Nanobody Recognition of a HicA Toxin

The target, a HicA family toxin from a type II toxin-antitoxin system, presents a helix and neighboring strands on which charged side chains, amides and hydrocarbon lie close together. A binder must cover the nonpolar patches while finding partners for the polar groups it takes away from water. All structures and binding effects described here are predicted by computation, and none is measured.

Target sequence: MSKLPSLPYQRIIRALQKAGWVVVRQRGSHIRLQKRVQGELLKITVPAHHPVKRSTLAHILKQARVDLEEFLSLV

Starting nanobody: QVQLVESGGGLVQAGGSLRLSCAASGYTKGIESNGWFRQAPGKEREGVAAMSLIGGTILYADSVKGRFTISRDKGKNTVYLQMDSLKPEDTATYYCAALVLLPNGKFVFQWGQGTQVTVSS

In silico complex, binder last:
Amino acid sequence: MSKLPSLPYQRIIRALQKAGWVVVRQRGSHIRLQKRVQGELLKITVPAHHPVKRSTLAHILKQARVDLEEFLSLV
Amino acid sequence: QVQLVESGGGLVQAGGSLRLSCAASGYTKGIESNGWFRQAPGKEREGVAAMSLIGGTILYADSVKGRFTISRDKGKNTVYLQMDSLKPEDTATYYCAALVLLPNGKFVFQWGQGTQVTVSS
């Protein structure tokens, strides 16, 4: 079981884009991404932190419905 | 460092079509996504269509799906919004936008100046 990494937000954003997410807005230090899954428009927010806390990454991955091993393969 | 210039807006009757263009210049190699947004008077700016150049994903707002098509000409650094079956409720100022990864490693979300689309009944 892989550990949650401490990553700068740019790595997270690029991995999510590879997972089919699209950046749709930046509001200050917050970057919103969206993805359509089976007709539902999902929305998540990534803070522009360097690095992003591990607990924040865990929350993001849960909301994005991306498991940790899938995410790590895209980083 | 990225400039976005929209064109192609205008007045059109309901049921008609328009094609918007967004020409990008400057540090275009940093662009990772493109989008079209719109804002009607008294309303908040809303996303219309977006595409990721990294993942290839295209998204549309439910209100325009099936009627609008976003596309990109790779050679011209130009993004298009083909708008068909236009309705009066599509009347708005349309903005293109780009997510840019700058050389210093920061993302910025760049906006164009906007182009007016007016759909008459």
């Amino acid at each position: 079981m892989s550990k949650l990494p401490s990553l700068p937000y740019q790595r997270i954003i690029r991995a999510l884009q590879k997972a089919g997410w699209v950046v749709v807005r930046q509001r200050g230090s917050h970057i919103r991404l969206q993805k359509r899954v089976q007709g539902e428009l999902l929305k998540i927010t990534v803070p522009a932190h360097h690095p992003v806390k591990r607990s924040t990454l865990a929350h993001i991955l849960k909301q994005a419905r991306v498991d940790l091993e899938e995410f790590l393969s895209l980083v | 460092q990225v400039q976005l210039v929209e064109s192609g807006g205008g007045l059109v009757q309901a049921g008609g079509s328009l094609r918007l263009s967004c020409a990008a210049s400057g540090y275009t190699k940093g662009i990772e996504s493109n989008g079209w947004f719109r804002q009607a008077p008294g309303k908040e700016r809303e996303g219309v269509a977006a595409m990721s150049l990294i993942g290839g994903t295209i998204l549309y707002a439910d209100s325009v799906k099936g009627r609008f098509t976003i596309s990109r000409d790779k050679g011209k650094n130009t993004v298009y919004l083909q708008m068909d079956s236009l309705k009066p409720e599509d009347t708005a100022t349309y903005y293109c936008a780009a997510l840019v990864l700058l050389p210093n490693g920061k993302f910025v979300f760049q906006w164009g100046q906007g182009t007016q689309v007016t759909v008459s009944s």

Numbering runs sequentially along each chain, without an antibody scheme. The nanobody uses its three binding loops (CDR1, CDR2 and CDR3) and some framework residues. Mutations are always in the binder, and each mutant is built on and compared with the incumbent, the best design so far.

Mutant 1. Changing glutamate 32 to leucine in CDR1 and serine 52 to asparagine in CDR2 decreases predicted affinity. Glu32 forms a salt bridge with target Arg14 and a hydrogen bond to target Gln17, whereas leucine only grazes them. Asn52 adds a bond to the backbone of target Trp21, so the missing charge is the likelier cause.

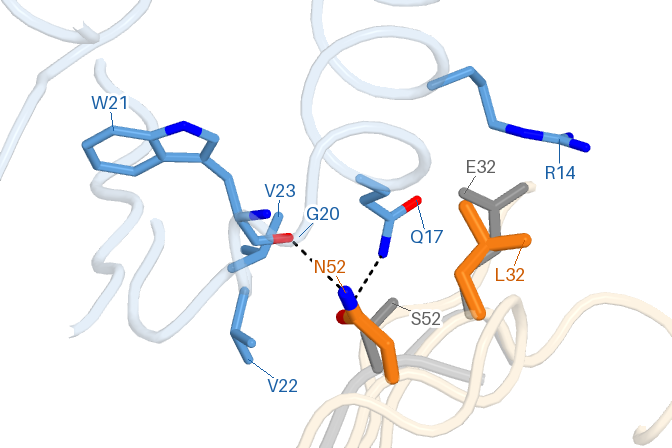
Glutamate 32 to leucine and serine 52 to asparagine near target Arg14, Gln17 and Trp21, with old side chains gray, new ones orange and target residues blue. The close-ups each come from a single predicted structure, whose polar contacts are dashed; the text goes by what most predictions agree on, which may be fewer bonds.

Mutant 2. Threonine 57 to valine in CDR2, with phenylalanine 109 to isoleucine in CDR3, is predicted to be severely damaging. No reliable complex emerges. Valine lacks the hydroxyl that can bond to the backbone of target Gly20, and isoleucine lacks the ring that lies along target Val23 through Gln26. Either loss could be responsible.

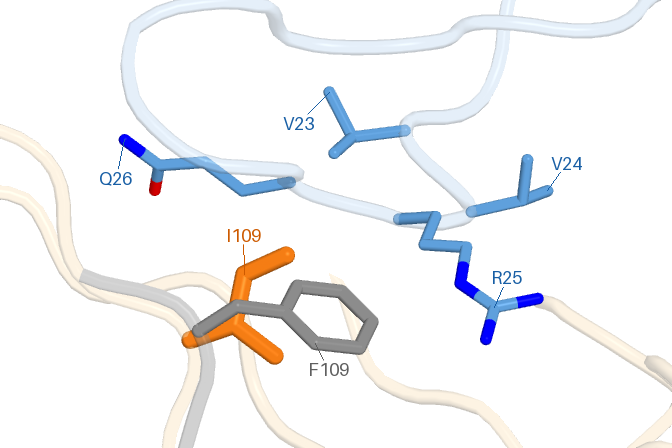
Phenylalanine 109 to isoleucine, with target Val23, Val24, Arg25 and Gln26.

Mutant 3. Serine 52 to asparagine together with glycine 105 to alanine in CDR3 is predicted to be neutral. Asn52 trades serine's bond to target Gln17 for bonds to the backbone of Gln17 and Trp21. Position 105 reaches target Gln10 through its own backbone, as alanine still can. The starting design remains the incumbent.

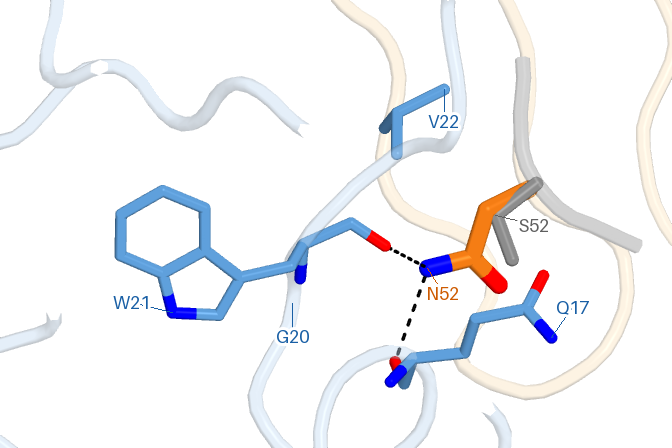
Serine 52 to asparagine, with target Gln17, Gly20, Trp21 and Val22.

Mutant 4. With serine 52 to valine and leucine 59 to tyrosine, both in CDR2, the design is inferior by the score. Valine cannot hydrogen-bond through its side chain to target Gln17. Tyrosine only brushes target Val22 and Gln34, where leucine fits closely. Binder Ile54 and Thr57 also lose contacts, suggesting that the loop sits less well.

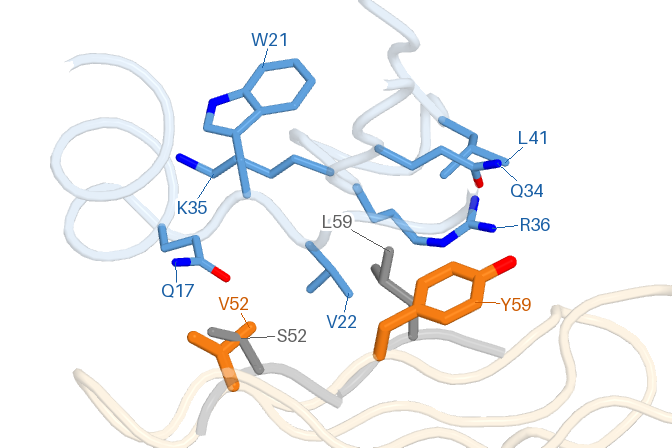
Serine 52 to valine and leucine 59 to tyrosine, with target Gln17, Val22, Gln34 and Lys35.

Mutant 5. Serine 52 to asparagine, paired with leucine 99 to tryptophan in CDR3, increases predicted affinity. Leu99 meets only target Val23, while the broad indole also covers Ile13, Gln26 and Ile31. Asn52 bonds to the target backbone as in neutral mutant 3, which points toward the tryptophan without proving it. Both mutations enter the incumbent.

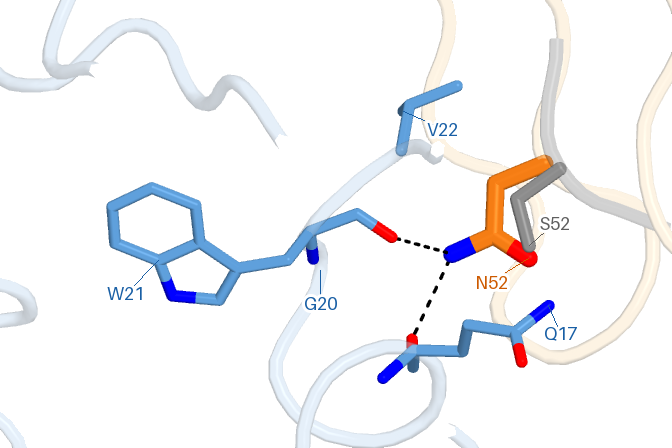
Serine 52 to asparagine, with target Gln17, Gly20, Trp21 and Val22.

Mutant 6. The combination of isoleucine 54 to asparagine in CDR2 and phenylalanine 107 to isoleucine in CDR3 is computed to be highly unfavorable. Both original residues rest on the target helix, Ile54 against Gln17 and Lys18, and Phe107 against Gln10 and Ile13. The mutant finds no dependable binding position, perhaps because both nonpolar contacts are disturbed at once.

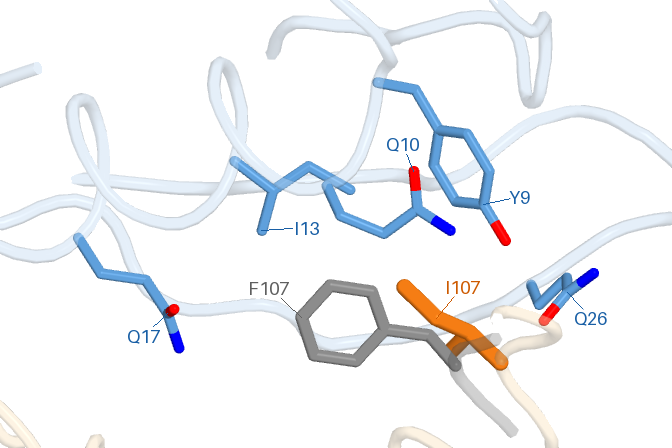
Phenylalanine 107 to isoleucine, with target Tyr9, Gln10 and Ile13.

Mutant 7. Serine 33 to tyrosine in CDR1 and phenylalanine 107 to leucine sharply decrease predicted affinity. Tyr33 gains packing on target Val22 and Val23 and a bond to the Val23 backbone, but position 107 leaves target Ile13 for Arg14. Binder Glu32 and Leu59 lose contacts while the framework gains some, so the nanobody may shift to accommodate the new ring.

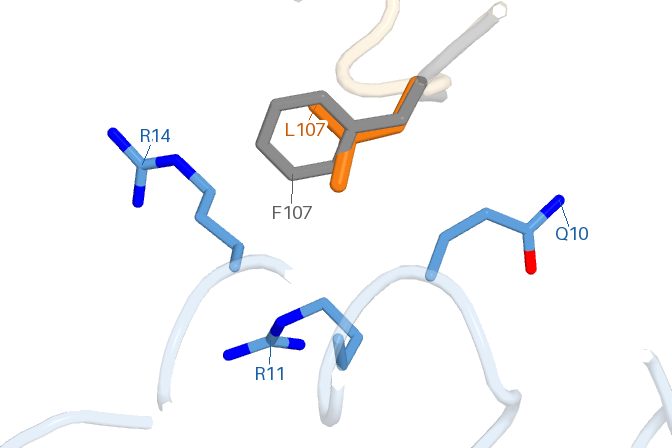
Phenylalanine 107 to leucine, with target Gln10, Arg11 and Arg14 and the old binder superimposed on the new pose.

Mutant 8. Isoleucine 54 to leucine with phenylalanine 109 to tyrosine is predicted to be beneficial. Leu54 stays against target Gln17, though it leaves Lys18. Tyr109 keeps a ring on target Val23 and Val24 and bonds to the Val24 backbone, plausibly satisfying a polar group on the strand. Binder Trp99 also gains a bond to target Gln17. This pair is carried forward.

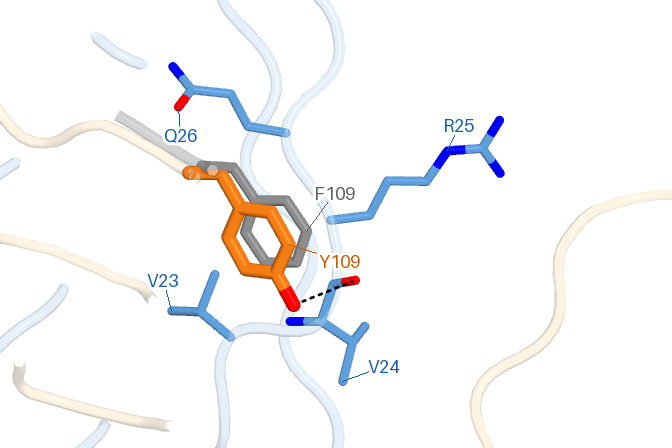
Phenylalanine 109 to tyrosine, with target Val23, Val24, Arg25 and Gln26.

Mutant 9. Predicted affinity decreases on changing asparagine 52 to serine and glycine 55 to tyrosine in CDR2. The shorter serine gives up the backbone bonds to target Gln17 and Trp21. Tyr55 settles against target Gln17 and Lys18, but binder Leu54 loses its contact with Gln17, so the ring may simply displace its neighbor.

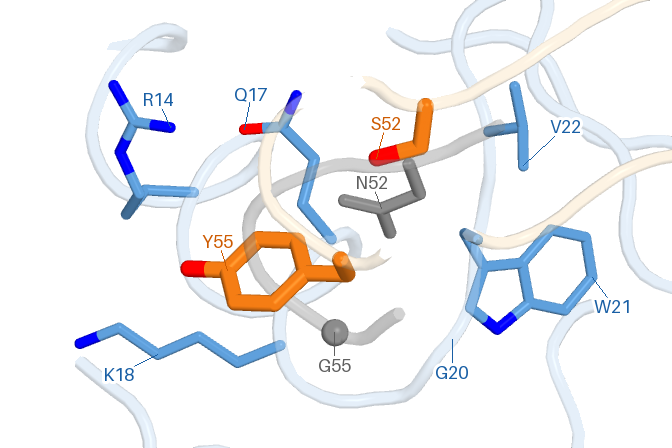
Asparagine 52 to serine and glycine 55 to tyrosine, with target Gln17, Lys18 and Trp21.

Mutant 10. Glycine 55 to isoleucine plus phenylalanine 107 to leucine is predicted to be strongly deleterious. Ile55 reaches target Lys18 and Gly20, while binder Thr57 loses its bond to the Gly20 backbone. Leu107 retains target Tyr9 and Gln10 but not Ile13 or Arg14. Binder Trp99 also leaves Ile13, so coverage of the helix appears to suffer.

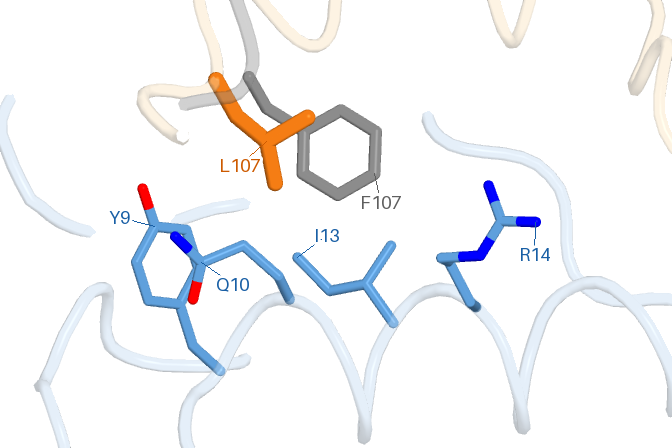
Phenylalanine 107 to leucine, with target Tyr9, Gln10, Ile13 and Arg14.

Mutant 11. Glycine 55 to tyrosine with phenylalanine 107 to tryptophan is far inferior by the score. Trp107 preserves the packing on target Tyr9, Gln10 and Ile13 but loses Arg14. Tyr55 again lies on target Gln17 and Lys18, as binder Asn52 and Leu54 lose their packing on Gln17. Crowding in CDR2 is a plausible contributor.

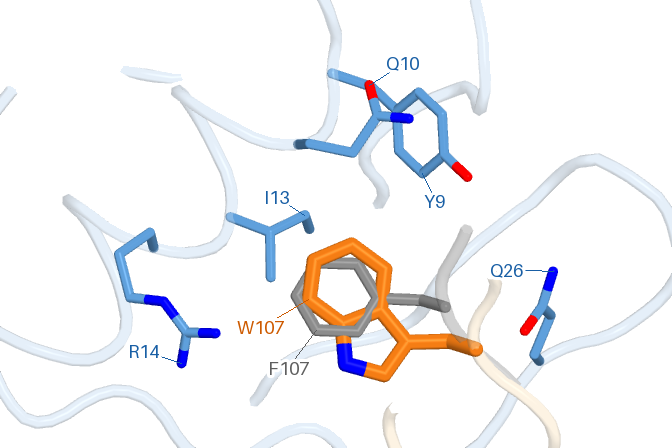
Phenylalanine 107 to tryptophan, with target Tyr9, Gln10, Ile13 and Arg14.

Mutant 12. Asparagine 52 to leucine and leucine 54 to serine are together computed to be unfavorable. Leu52 still touches target Gln17 and Val22 but has no amide for the backbone bonds, and Ser54 makes no lasting contact. The polar and nonpolar roles in this loop do not seem interchangeable.

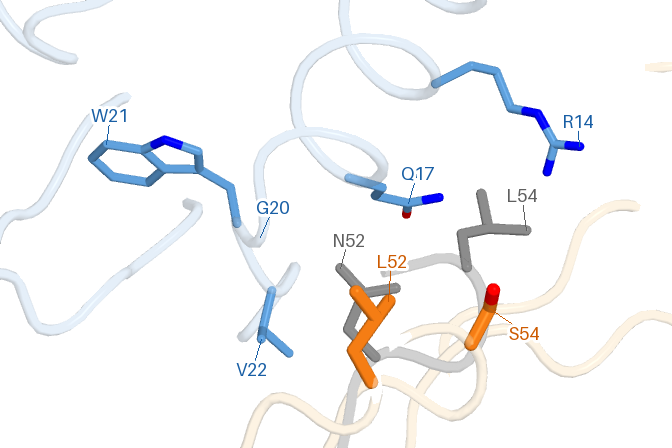
Asparagine 52 to leucine and leucine 54 to serine, with target Gln17, Trp21 and Val22.

Mutant 13. Tryptophan 99 to phenylalanine with tyrosine 109 to tryptophan is predicted to be tolerated, with little net change. Phe99 keeps target Val23 and Ile31 but gives up Ile13, Gln17 and Gln26. Trp109 loses the bond to target Val24, yet extends over Arg25 and bonds to Gln26. One ring's gain may offset the other's loss, and the incumbent stays.

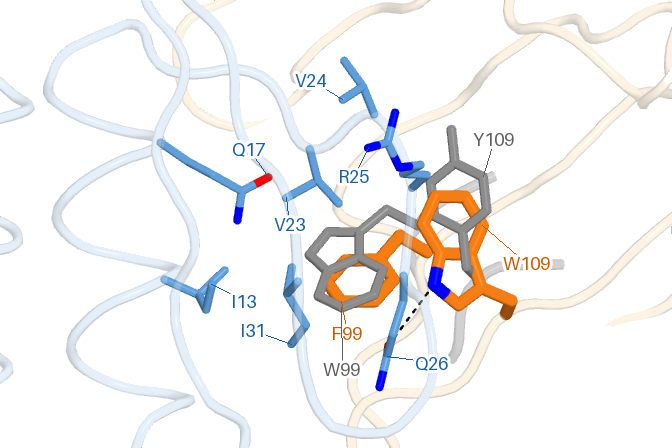
Tryptophan 99 to phenylalanine and tyrosine 109 to tryptophan, with target Ile13, Val23, Gln26 and Ile31.

Mutant 14. Predicted affinity is essentially unchanged by leucine 59 to methionine and tyrosine 109 to phenylalanine, and neither is retained. Flexible methionine reproduces most of leucine's packing, on target Val22, Gln34 and Lys35. Phe109 forfeits the bond to target Val24 but still covers the strand, which suggests that the ring matters more than the hydroxyl.

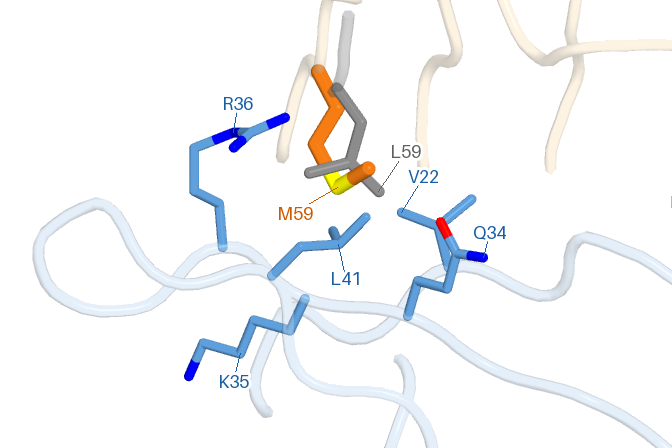
Leucine 59 to methionine, with target Val22, Gln34, Lys35 and Arg36.

Mutant 15. Serine 33 to glutamine with phenylalanine 107 to leucine is predicted to be advantageous, and becomes the incumbent. Where serine scarcely reaches, Gln33 lies on target Val22 and Val23 and bonds to the Val23 backbone. Leu107 loses target Arg14 but holds Tyr9, Gln10 and, unlike in mutants 7 and 10, Ile13. Binder Gly55 gains a backbone bond to target Gln17. Tyr33 makes the same contacts as Gln33 in mutant 7, so the value of these residues seems to depend on their surroundings.

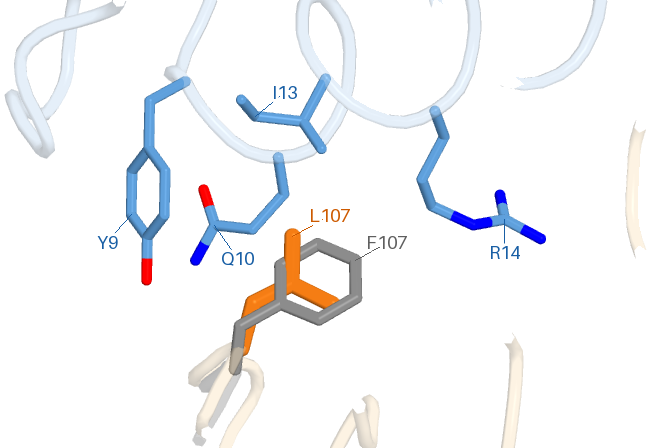
Phenylalanine 107 to leucine, with target Tyr9, Gln10, Ile13 and Arg14.

Mutant 16. Leucine 102 to glutamine and valine 108 to glutamate, both in CDR3, give a design superior by the score, and both are kept. Position 102 has no persistent target contact before or after, and position 108 only skims target Gln26. Binder Tyr109 gains packing on Gln26 while Trp99 leaves target Ile13. Polar side chains may suit these peripheral positions, but the contacts do not explain the gain.

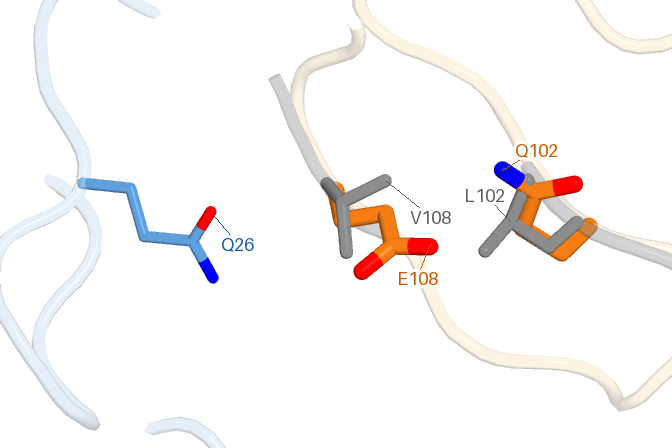
Leucine 102 to glutamine and valine 108 to glutamate, with target Gln26.

Mutant 17. Leucine 54 to asparagine with tryptophan 99 to valine greatly decreases predicted affinity. The complex can no longer be modelled with confidence. Leu54 lies along target Arg14, Gln17 and Lys18, whose hydrocarbon stems probably suit it better than an amide. Valine is presumably too short to span target Val23, Gln26 and Ile31 as tryptophan does.

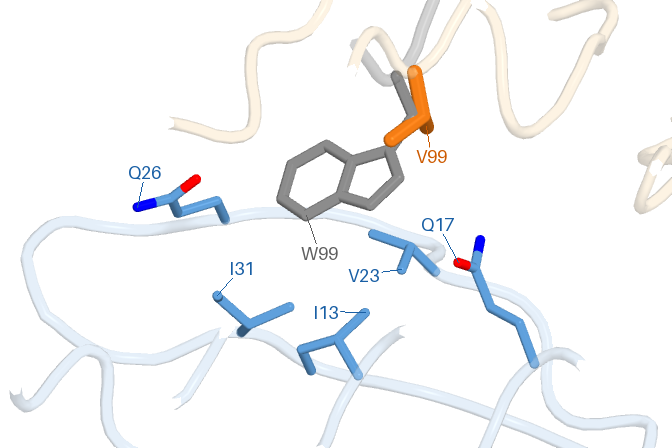
Tryptophan 99 to valine, with target Ile13, Val23, Gln26 and Ile31.

The best design overall is mutant 16, which is far superior to the start by the score and has a confidently predicted interface. It carries the new residues Gln33, Asn52, Leu54, Trp99, Gln102, Leu107, Glu108 and Tyr109.

Final sequence: QVQLVESGGGLVQAGGSLRLSCAASGYTKGIEQNGWFRQAPGKEREGVAAMNLLGGTILYADSVKGRFTISRDKGKNTVYLQMDSLKPEDTATYYCAAWVLQPNGKLEYQWGQGTQVTVSS

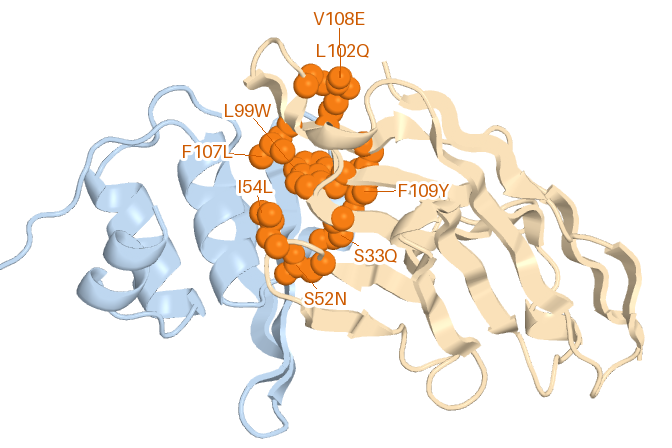
The final complex, with the target pale blue, the binder pale orange and side chains that differ from the start as orange spheres.

Because the mutations come in pairs, preferences at single positions are inferences. Along the target helix, the predictions favor a carboxylate at binder position 32 for Arg14, leucine or isoleucine at 54 against Gln17, and phenylalanine or leucine at 107, seated so as to reach Ile13. Over the strands they favor aromatic rings at binder positions 99 and 109, and leucine or methionine at 59 on target Val22.

The predictions also favor polar groups that meet the target backbone: binder Gln33 at Val23, Asn52 at Gln17 and Trp21, and Thr57 at Gly20. Polar residues suit the peripheral positions 102 and 108. In the framework, Glu44 and Asp62 form salt bridges with target Arg27 and Arg36, although neither is tested by mutation.

The features to avoid, each seen only in designs predicted to bind more weakly, are loss of the charge at binder position 32, nonpolar side chains at 52 or 57, small polar ones at 54, bulk in place of Gly55, tyrosine at 33 or 59, isoleucine or tryptophan at 107, and small branched replacements for the rings at 99 and 109.